Nanobody designs against an NtrC family response regulator

The binder covered a patch made of a helix face, a short loop and the neighbouring beta strand. The patch belongs to the target, a DNA-binding NtrC family response regulator from Hyphomicrobiales, and the binder was a 120-residue nanobody. None of these designs was made or assayed, so all structures and effects on binding are predictions.

Target sequence: MAPFRVLILEDDAILALDLATIVCCWTDADVTSCRSVAQARRALSGGFDFALLDVDVQDGKSYEFARSLKDRSLPFAFVSGSDADDAPDELRDAAFISKPYDQRAIERLVAANAGARRHP

Starting nanobody: QVQLQESGGGLVQAGGSLRLSCAASGSISNIITMGWYRQAPGKQRELVAAITSDGSTNYANSVKGRFTISRDNAANTVYLQMNSLKPEDTAVYYCNVMLQLDETRFRGYWGQGTQVTVSS

Folding the sequences together gives this model.
Amino acid sequence: MAPFRVLILEDDAILALDLATIVCCWTDADVTSCRSVAQARRALSGGFDFALLDVDVQDGKSYEFARSLKDRSLPFAFVSGSDADDAPDELRDAAFISKPYDQRAIERLVAANAGARRHP
Amino acid sequence: QVQLQESGGGLVQAGGSLRLSCAASGSISNIITMGWYRQAPGKQRELVAAITSDGSTNYANSVKGRFTISRDNAANTVYLQMNSLKPEDTAVYYCNVMLQLDETRFRGYWGQGTQVTVSS
């Protein structure tokens, strides 16, 4: 069975590890954790089923990267301390989890997207 | 590839104790997190306890003060000491580990589960 491949964009190492732990503990997953938009863009060629994106990371905002995920029909959600209403209009419908987040909210989101993807 | 072998489950009377063990073997690089989850019939899987490589622990509220997680890093083994067991602790207990494959990659593995039954 192919693992659920998840990209995490988060530049706080403690939070990135926490998110990776939640994902790996809720589903059979292969997680790639990136600290910058530039790193995430390079990793994208590896193929992913879902992404969790902080809005503000060390090299800027992730909105443009999120648009590229939307263009590829790659599901994603924001996990951020930024205001969801600050997102560009075309991204306002994206799932958004505010920091500090509830672990169960992340678990539900992962489960929903892993279940929808189960087609190996 | 990594294999997880759980042991220590069984039938015990309320108020009793059990100690679960989970040994990881195979292509082991860097185990960041080891933990125990449980699932009772008709319920969702829930975290029981987790321990990181630096020794930090996290417990479900329902088990705090009764259960203790520990790890032996040299043996790649995690333990769960379960004291003052209650019938509501009855469940299949699963071991989970998260490995860091490289700077950005993480992979989770699950054991097959071990049954714990607490009779009144």
């Amino acid at each position: 069975m192919a693992p659920f491949r998840v990209l995490i964009l988060e530049d706080d190492a403690i939070l990135a590890l926490d998110l990776a732990t939640i994902v790996c503990c809720w589903t059979d997953a292969d997680v790639t954790s990136c600290r910058s938009v530039a790193q995430a863009r390079r990793a994208l060629s590896g193929g992913f089923d879902f992404a969790l994106l902080d809005v503000d990371v060390q090299d800027g905002k992730s909105y443009e990267f999120a648009r590229s995920l939307k263009d590829r029909s790659l599901p994603f959600a924001f996990v951020s301390g930024s205001d969801a209403d600050d997102a560009p209009d075309e991204l306002r419908d994206a799932a958004f989890i505010s920091k500090p987040y509830d672990q169960r909210a992340i678990e539900r989101l992962v489960a929903a997207n892993a279940g929808a993807r189960r087609h190996p | 590839q990594v294999q997880l072998q759980e042991s220590g489950g069984g039938l015990v009377q309320a108020g009793g104790s059990l100690r679960l063990s989970c040994a990881a073997s195979g292509s082991i690089s860097n185990i960041i997190t080891m933990g125990w989850y449980r699932q009772a019939p008709g319920k969702q899987r829930e975290l029981v306890a987790a321990i990181t490589s630096d020794g930090s622990t996290n417990y479900a509220n329902s088990v705090k003060g009764r259960f203790t997680i520990s790890r032996d890093n040299a043996a790649n083994t995690v333990y769960l000491q379960m004291n003052s067991l209650k019938p509501e602790d009855t469940a299949v207990y699963y071991c989970n580990v998260m490995l860091q494959l490289d700077e950005t990659r993480f992979r989770g593995y699950w054991g097959q589960g071990t049954q714990v039954t607490v009779s009144s």

Residues are numbered sequentially along each chain, not by an antibody scheme. On the target, the helix presented Leu17, Ala20, Thr21, Cys24, Cys25 and Trp26, the loop Thr27 and Asp28, and the strand Ala29 to Ser33. The nanobody met this surface mainly with CDR3, alongside framework residues Tyr37 and Trp110. Each mutant was made from, and compared with, the best design so far, here called the working design.

Mutant 1. Glu103Pro replaced a CDR3 glutamate that formed a salt bridge with target Arg35. By the model, the mutant was about as likely to bind as the starting design, which remained the working design. Proline made no steady target contact. The salt bridge seemed dispensable, as charge pairs exposed to water often are.

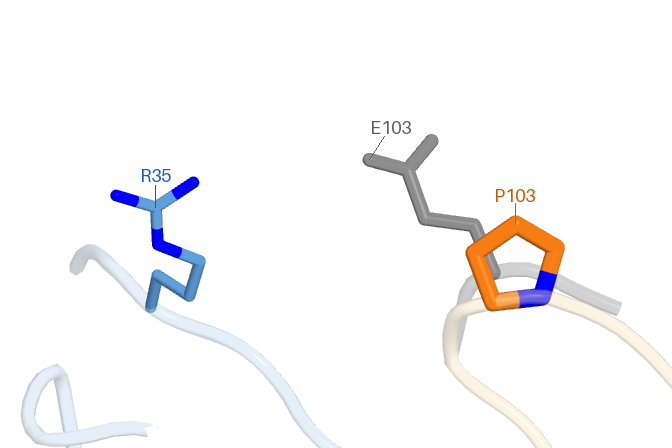
Glu103Pro near target Arg35, with the old side chain in gray, the new one in orange and target residues in blue. Only one of the repeated predictions is pictured each time, with dashes for its possible hydrogen bonds; the text counts only contacts that most of the models share.

Mutant 2. Arg107Ile changed a CDR3 residue that lay against target Asp30. The predicted chance of binding stayed much the same, and the change was not adopted. Isoleucine also rested on Asp30, although binder Met98 lost touch with target Ala20. At this stage, a branched hydrocarbon could apparently stand in for the arginine.

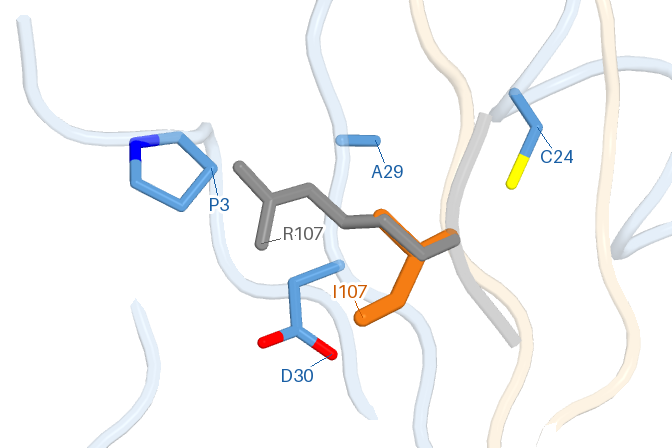
Arg107Ile with target Pro3, Cys24, Ala29 and Asp30.

Mutant 3. Arg107Pro altered the same arginine beside target Asp30. The model rated this mutant far less likely to bind and could not place it with confidence. Proline lacks a backbone NH and restricts the chain's shape, so it may have distorted the stretch of CDR3 running along the target strand.

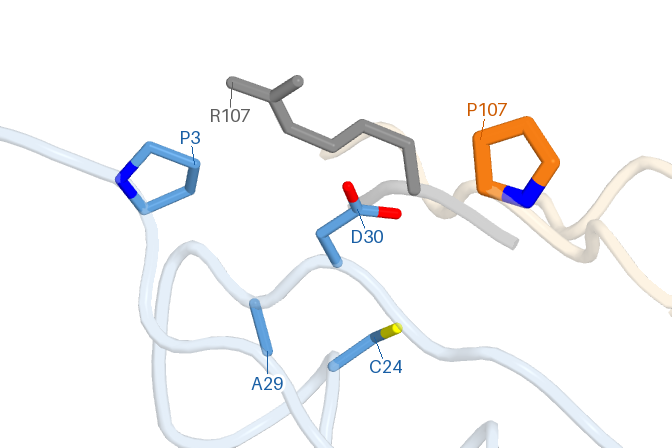
Arg107Pro with target Pro3, Cys24, Ala29 and Asp30.

Mutant 4. Arg105Phe exchanged the CDR3 arginine that leaned on target Thr32. Binding became less likely, by the model, and no reliable pose emerged. A rigid, uncharged ring was probably a poor substitute for a flexible cation on a polar strand that also carried target Asp30.

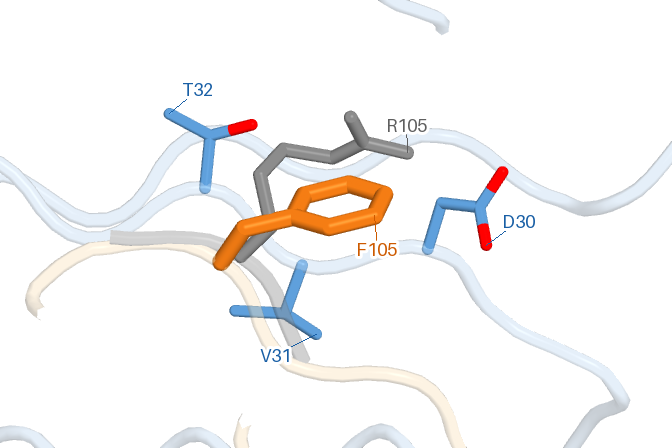
Arg105Phe with target Asp30, Val31 and Thr32.

Mutant 5. Asp102Ser changed a CDR3 residue with no steady target contact. The mutant was more likely to bind, by the model, and became the working design. Serine made no steady contact either, while binder Met98 slipped off target Ala20 and binder Phe106 off target Ser33. The contacts did not explain the gain, though shedding a negative charge may have helped near an acidic patch.

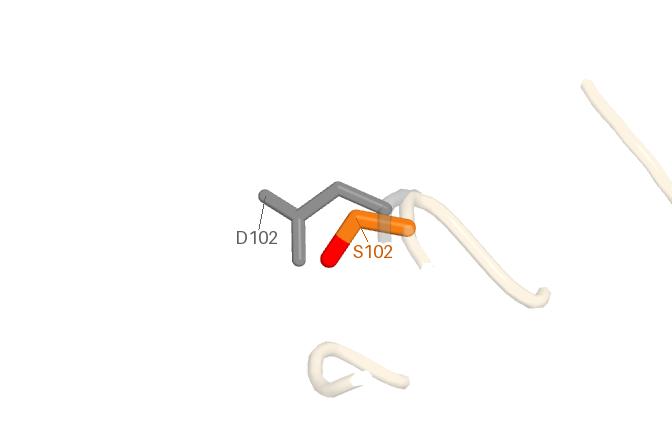
Asp102Ser, with no target residue close enough to be drawn.

Mutant 6. Thr33Leu + Ser53Gly combined a change in CDR1, where the threonine grazed target Thr21, with one in CDR2, where the serine had no steady contact. The model judged the pair more likely to bind, and both were carried forward. Leu33 brushed target Thr21 and Cys25, Gly53 stayed clear of the target, and binder Met98 regained target Ala20. Leucine may have extended the nonpolar cover over the helix, but neither change was tried alone.

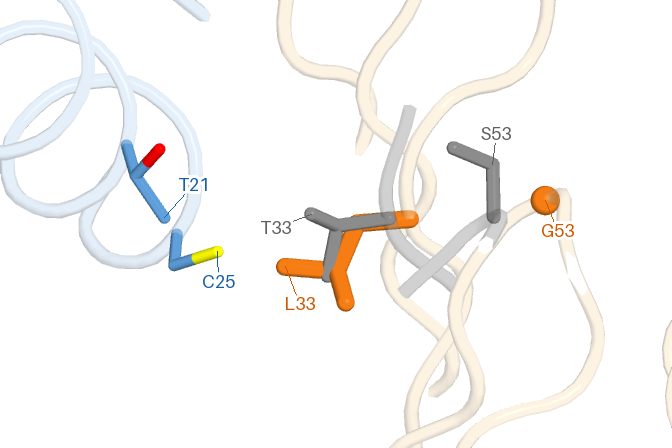
Thr33Leu + Ser53Gly with target Thr21 and Cys25.

Mutant 7. Gly108Leu replaced a CDR3 glycine whose backbone, in the working design, hydrogen-bonded to that of target Ala29. The predicted likelihood of binding fell sharply, and the model found no convincing pose. The position sat close to the target's helix end and loop, where there was probably too little room for leucine.

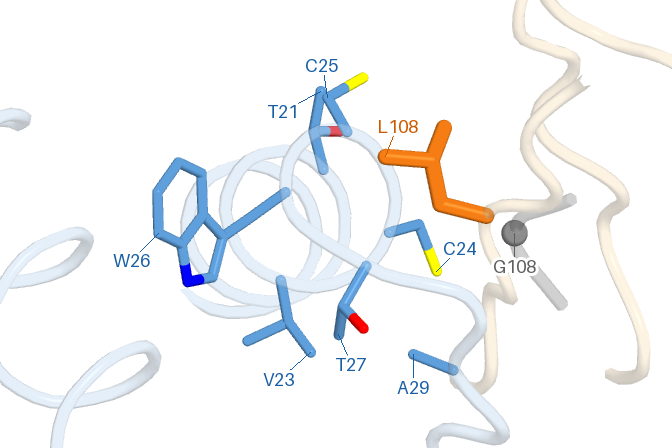
Gly108Leu laid onto the earlier design's pose, with target Thr21, Val23, Cys24, Cys25, Trp26, Thr27 and Ala29.

Mutant 8. Met98His changed the CDR3 residue that covered target Ala20, Thr21 and Cys24. This mutant was much less likely to bind, by the model, and its placement was uncertain. Flexible, nonpolar methionine can mould itself to small helix side chains, which a stiffer, more polar imidazole presumably could not.

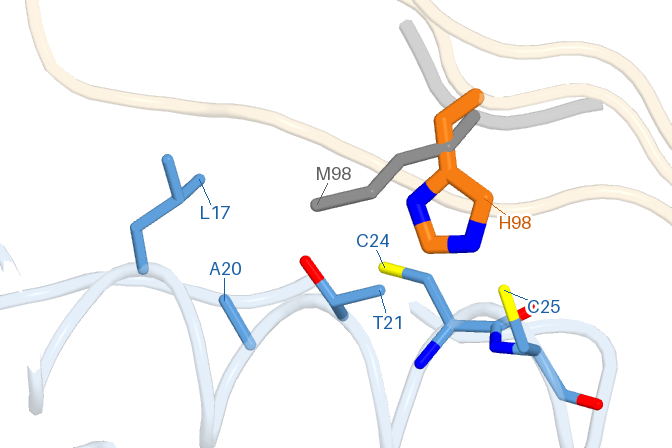
Met98His laid onto the earlier design's pose, with target Leu17, Ala20, Thr21, Cys24 and Cys25.

Mutant 9. Arg105His + Tyr109Asp altered two CDR3 residues. The arginine by now paired with target Asp30 as well as resting on target Thr32, and the tyrosine lightly touched target Asp28. The model made binding far less likely and settled on no dependable pose. Losing a salt bridge and placing an acid near Asp28 could each have hurt, and their effects could not be separated.

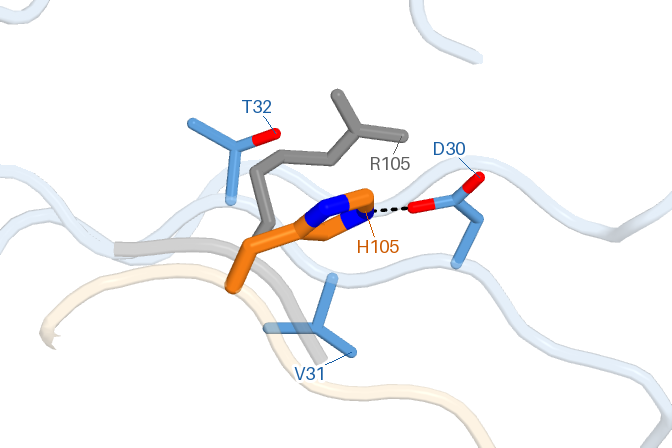
Arg105His, from Arg105His + Tyr109Asp, with target Asp30, Val31 and Thr32.

Mutant 10. Arg105Ala + Arg107Val replaced both CDR3 arginines. Arg105 bridged to target Asp30 and touched target Thr32, while Arg107 lay on target Pro3 and Asp30 and hydrogen-bonded to the backbone of target Ala29. The modelled chance of binding dropped steeply, with no trustworthy pose. The earlier tolerance of isoleucine at 107 cast suspicion on the alanine, but the cause may also have been losing both positive charges together.

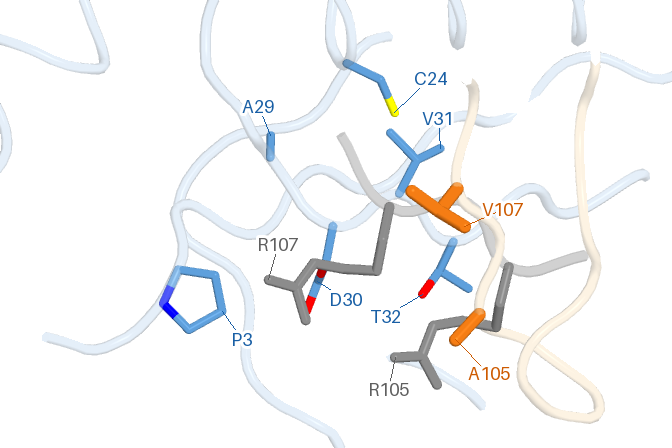
Arg105Ala + Arg107Val with target Pro3, Cys24, Ala29, Asp30, Val31 and Thr32.

Mutant 11. Thr104Asn changed a CDR3 residue that touched target Ser33 and shared a backbone hydrogen bond with it. The mutant was neither more nor less likely to bind, by the model, so threonine stayed. Asparagine preserved both contacts and added a side-chain bond to the Ser33 backbone, while binder Asn96 stopped packing on target Cys25. The main-chain pairing, which either residue could supply, was probably what counted.

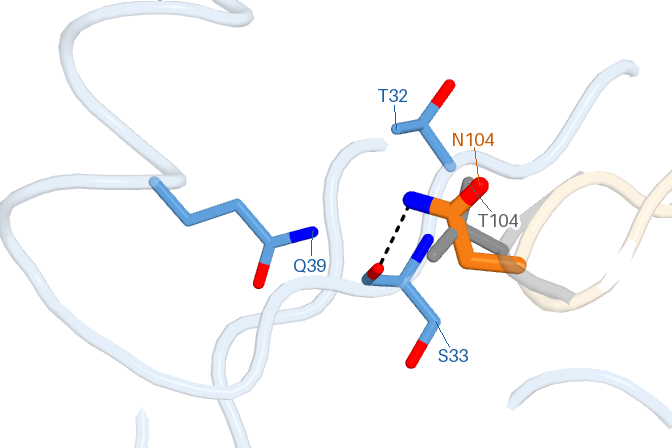
Thr104Asn with target Thr32, Ser33 and Gln39.

Mutant 12. Arg107Glu reversed the charge of the residue that contacted target Pro3, Asp30 and the Ala29 backbone. The model found binding much less likely and gave no credible pose. Glutamate would have faced target Asp28 and Asp30, making repulsion the likely cause, especially as neutral isoleucine had been accepted earlier.

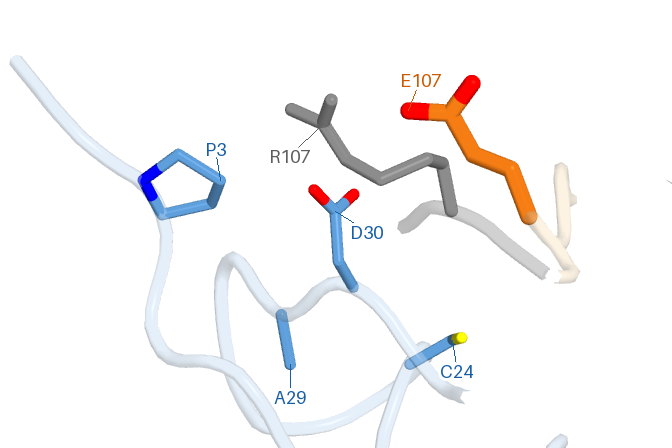
Arg107Glu with target Pro3, Cys24, Ala29 and Asp30.

Mutant 13. Phe106Glu + Tyr109Phe changed two aromatic residues in CDR3. Phe106 sat against target Leu17, Ala20 and Val31 and made a backbone hydrogen bond with Val31, whereas Tyr109 only skimmed target Asp28. By the model, the pair was far less likely to bind, and it could not be positioned reliably. Putting a charge into the nonpolar groove between helix and strand seemed costlier than removing a hydroxyl, although neither change was isolated.

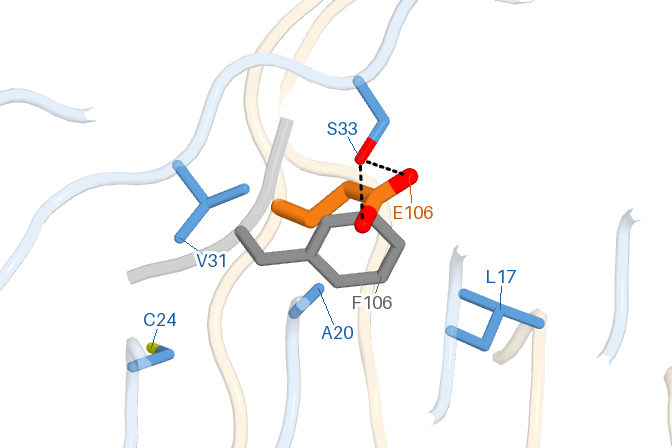
Phe106Glu, from Phe106Glu + Tyr109Phe, with target Leu17, Ala20, Cys24, Val31 and Ser33.

Mutant 14. Gly108Ser changed the glycine that paired, backbone to backbone, with target Ala29. Binding was more likely, by the model, and this mutant became the working design. Serine retained the pairing, nestled against target Cys24, and hydrogen-bonded through its side chain to the backbone of target Cys24, Thr27 and Ala29. Nearby, binder Arg107 gained a salt bridge with target Asp28, binder Trp110 traded its bond to Asp28 for one to the Thr27 backbone, and binder Asn96 no longer packed on target Cys25. A small hydroxyl apparently fitted where leucine could not and satisfied exposed backbone groups at the helix end.

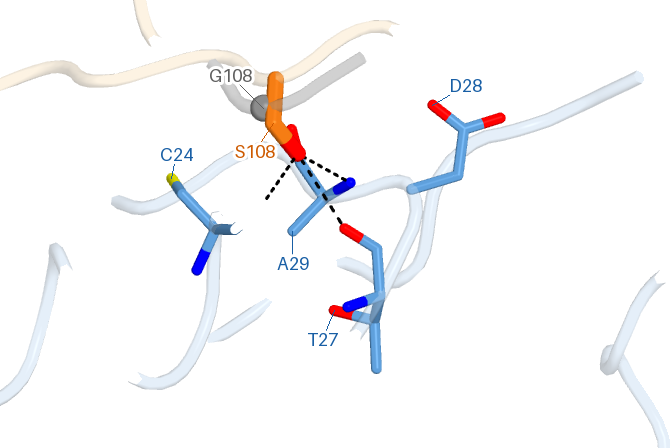
Gly108Ser with target Cys24, Thr27, Asp28 and Ala29.

Mutant 15. Phe106Lys replaced the ring lying on target Leu17, Ala20 and Val31. The model considered the mutant far less likely to bind. Lysine held the backbone bond to Val31 but none of the packing. Also lost were the bond from binder Asn96 to target Cys24, the contact of binder Met98 with target Thr21, and the salt bridge from binder Arg107 to target Asp28. With glutamate also faring badly in mutant 13, the groove appeared to need nonpolar bulk rather than either charge.

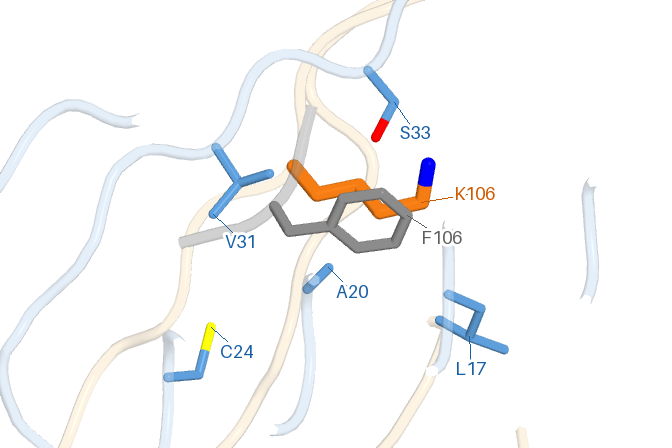
Phe106Lys with target Leu17, Ala20, Cys24, Val31 and Ser33.

Mutant 16. Arg107Tyr exchanged an arginine that now bridged to target Asp28, in addition to contacting target Pro3, Asp30 and the Ala29 backbone. The result was less likely to bind, by the model. Tyrosine lay on Asp30 and hydrogen-bonded to it but gave up the other contacts. Binder Thr104 gained packing on target Ser33, binder Arg105 bonded to target Thr32, and binder Trp110 switched from target Thr27 back to Asp28. These gains apparently did not make up for the arginine's reach and charge, which may have mattered more once Ser108 was present.

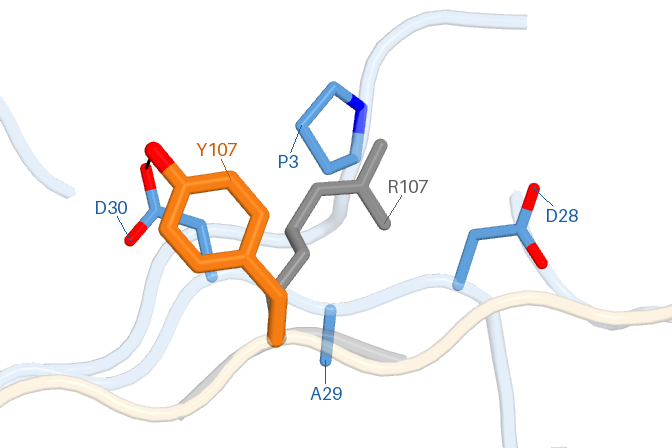
Arg107Tyr with target Pro3, Asp28, Ala29 and Asp30.

Mutant 17. Ile32Leu changed a CDR1 residue in marginal contact with target Leu17. The model rated it more likely to bind, and the change joined the working design. Leucine touched Leu17 just as lightly, so the contacts offered no explanation. Its different branching may have suited the shape of CDR1.

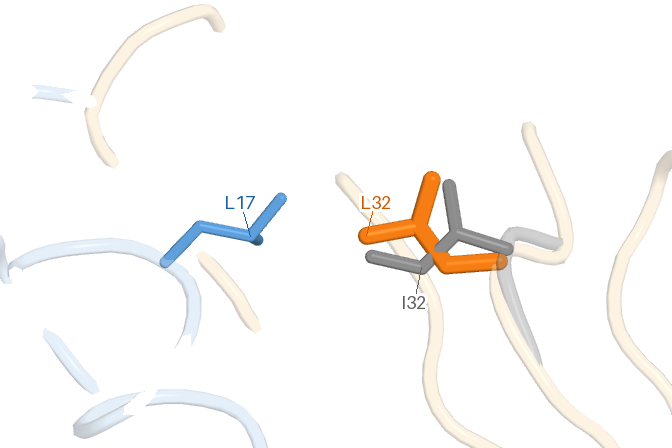
Ile32Leu with target Leu17.

Mutant 18. Ser108Gly removed the side chain that bonded to the backbone of target Cys24, Thr27 and Ala29. The predicted chance of binding fell, and serine was retained. Glycine kept only the main-chain bond to Ala29. Binder Tyr37 lost its bond to target Cys25 and its packing on target Trp26, and binder Arg107 lost target Asp28, although binder Asn96 packed on Cys25 again and binder Trp110 regained its bond to Asp28. The reversal supported the idea that the hydroxyl anchored this part of the interface.

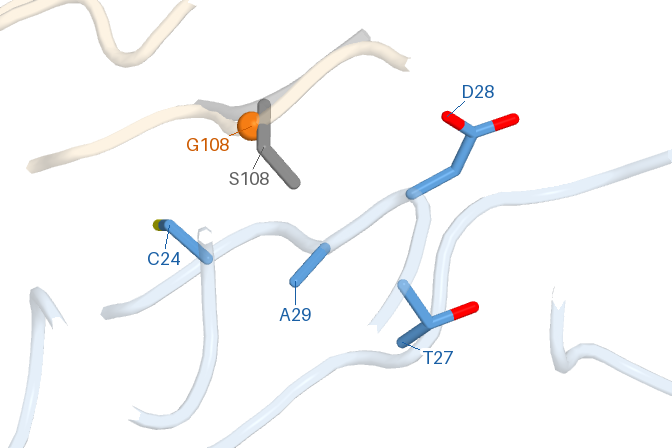
Ser108Gly with target Cys24, Thr27, Asp28 and Ala29.

Mutant 19. Gln100Arg + Ser108Gly changed a CDR3 glutamine with no steady target contact, together with the serine bonded to target Cys24, Thr27 and Ala29. By the model, this pair was less likely to bind, and it was set aside. Arg100 found no steady partner, and Gly108 kept just the backbone bond to Ala29. Binder Tyr37 lost target Trp26 and binder Arg107 lost target Asp28, while binder Tyr94 met target His119 and binder Trp110 bonded to Asp28. Since Ser108Gly alone had a similar outcome, it probably accounted for the decline.

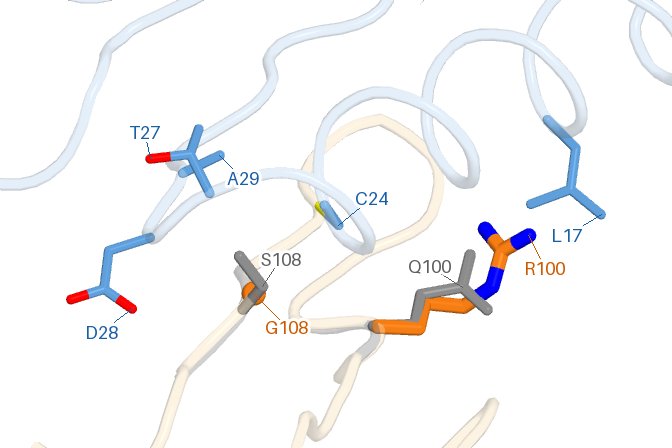
Gln100Arg + Ser108Gly with target Leu17, Cys24, Thr27, Asp28 and Ala29.

The best design overall was mutant 17, which carried Ile32Leu + Thr33Leu + Ser53Gly + Asp102Ser + Gly108Ser. By the model, it was far more likely to bind than the starting nanobody, and its interface was predicted with confidence.

Final nanobody: QVQLQESGGGLVQAGGSLRLSCAASGSISNILLMGWYRQAPGKQRELVAAITGDGSTNYANSVKGRFTISRDNAANTVYLQMNSLKPEDTAVYYCNVMLQLSETRFRSYWGQGTQVTVSS

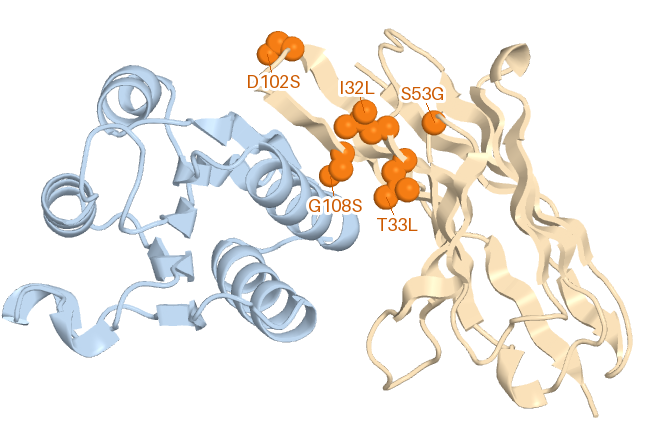
The whole final complex, with the target in pale blue, the binder in pale orange and the side chains that differ from the start as orange spheres.

Against this target, the predictions favored a CDR3 that ran along the strand, with binder residues 104, 106 and 108 making backbone bonds to target Ser33, Val31 and Ala29. Nonpolar side chains covered the helix: Phe106 in the groove by target Leu17, Ala20 and Val31, and Met98 over target Ala20, Thr21 and Cys24. Position 108 did best with a small hydroxyl facing the helix end, and arginines at 105 and 107 matched target Asp30 and Asp28. Binder Tyr37, Asn96 and Trp110 completed the contact around target Cys24 to Asp28 but were never varied.

At the margins, the predictions favored binder Leu32, Ser102 and the pair Leu33 and Gly53, for reasons the contacts left largely unclear, while positions 103 and 104 each tolerated a substitution. They argued against a charge at 106, histidine at 98, bulk at 108, proline, glutamate or tyrosine at 107, and giving up the arginine at 105.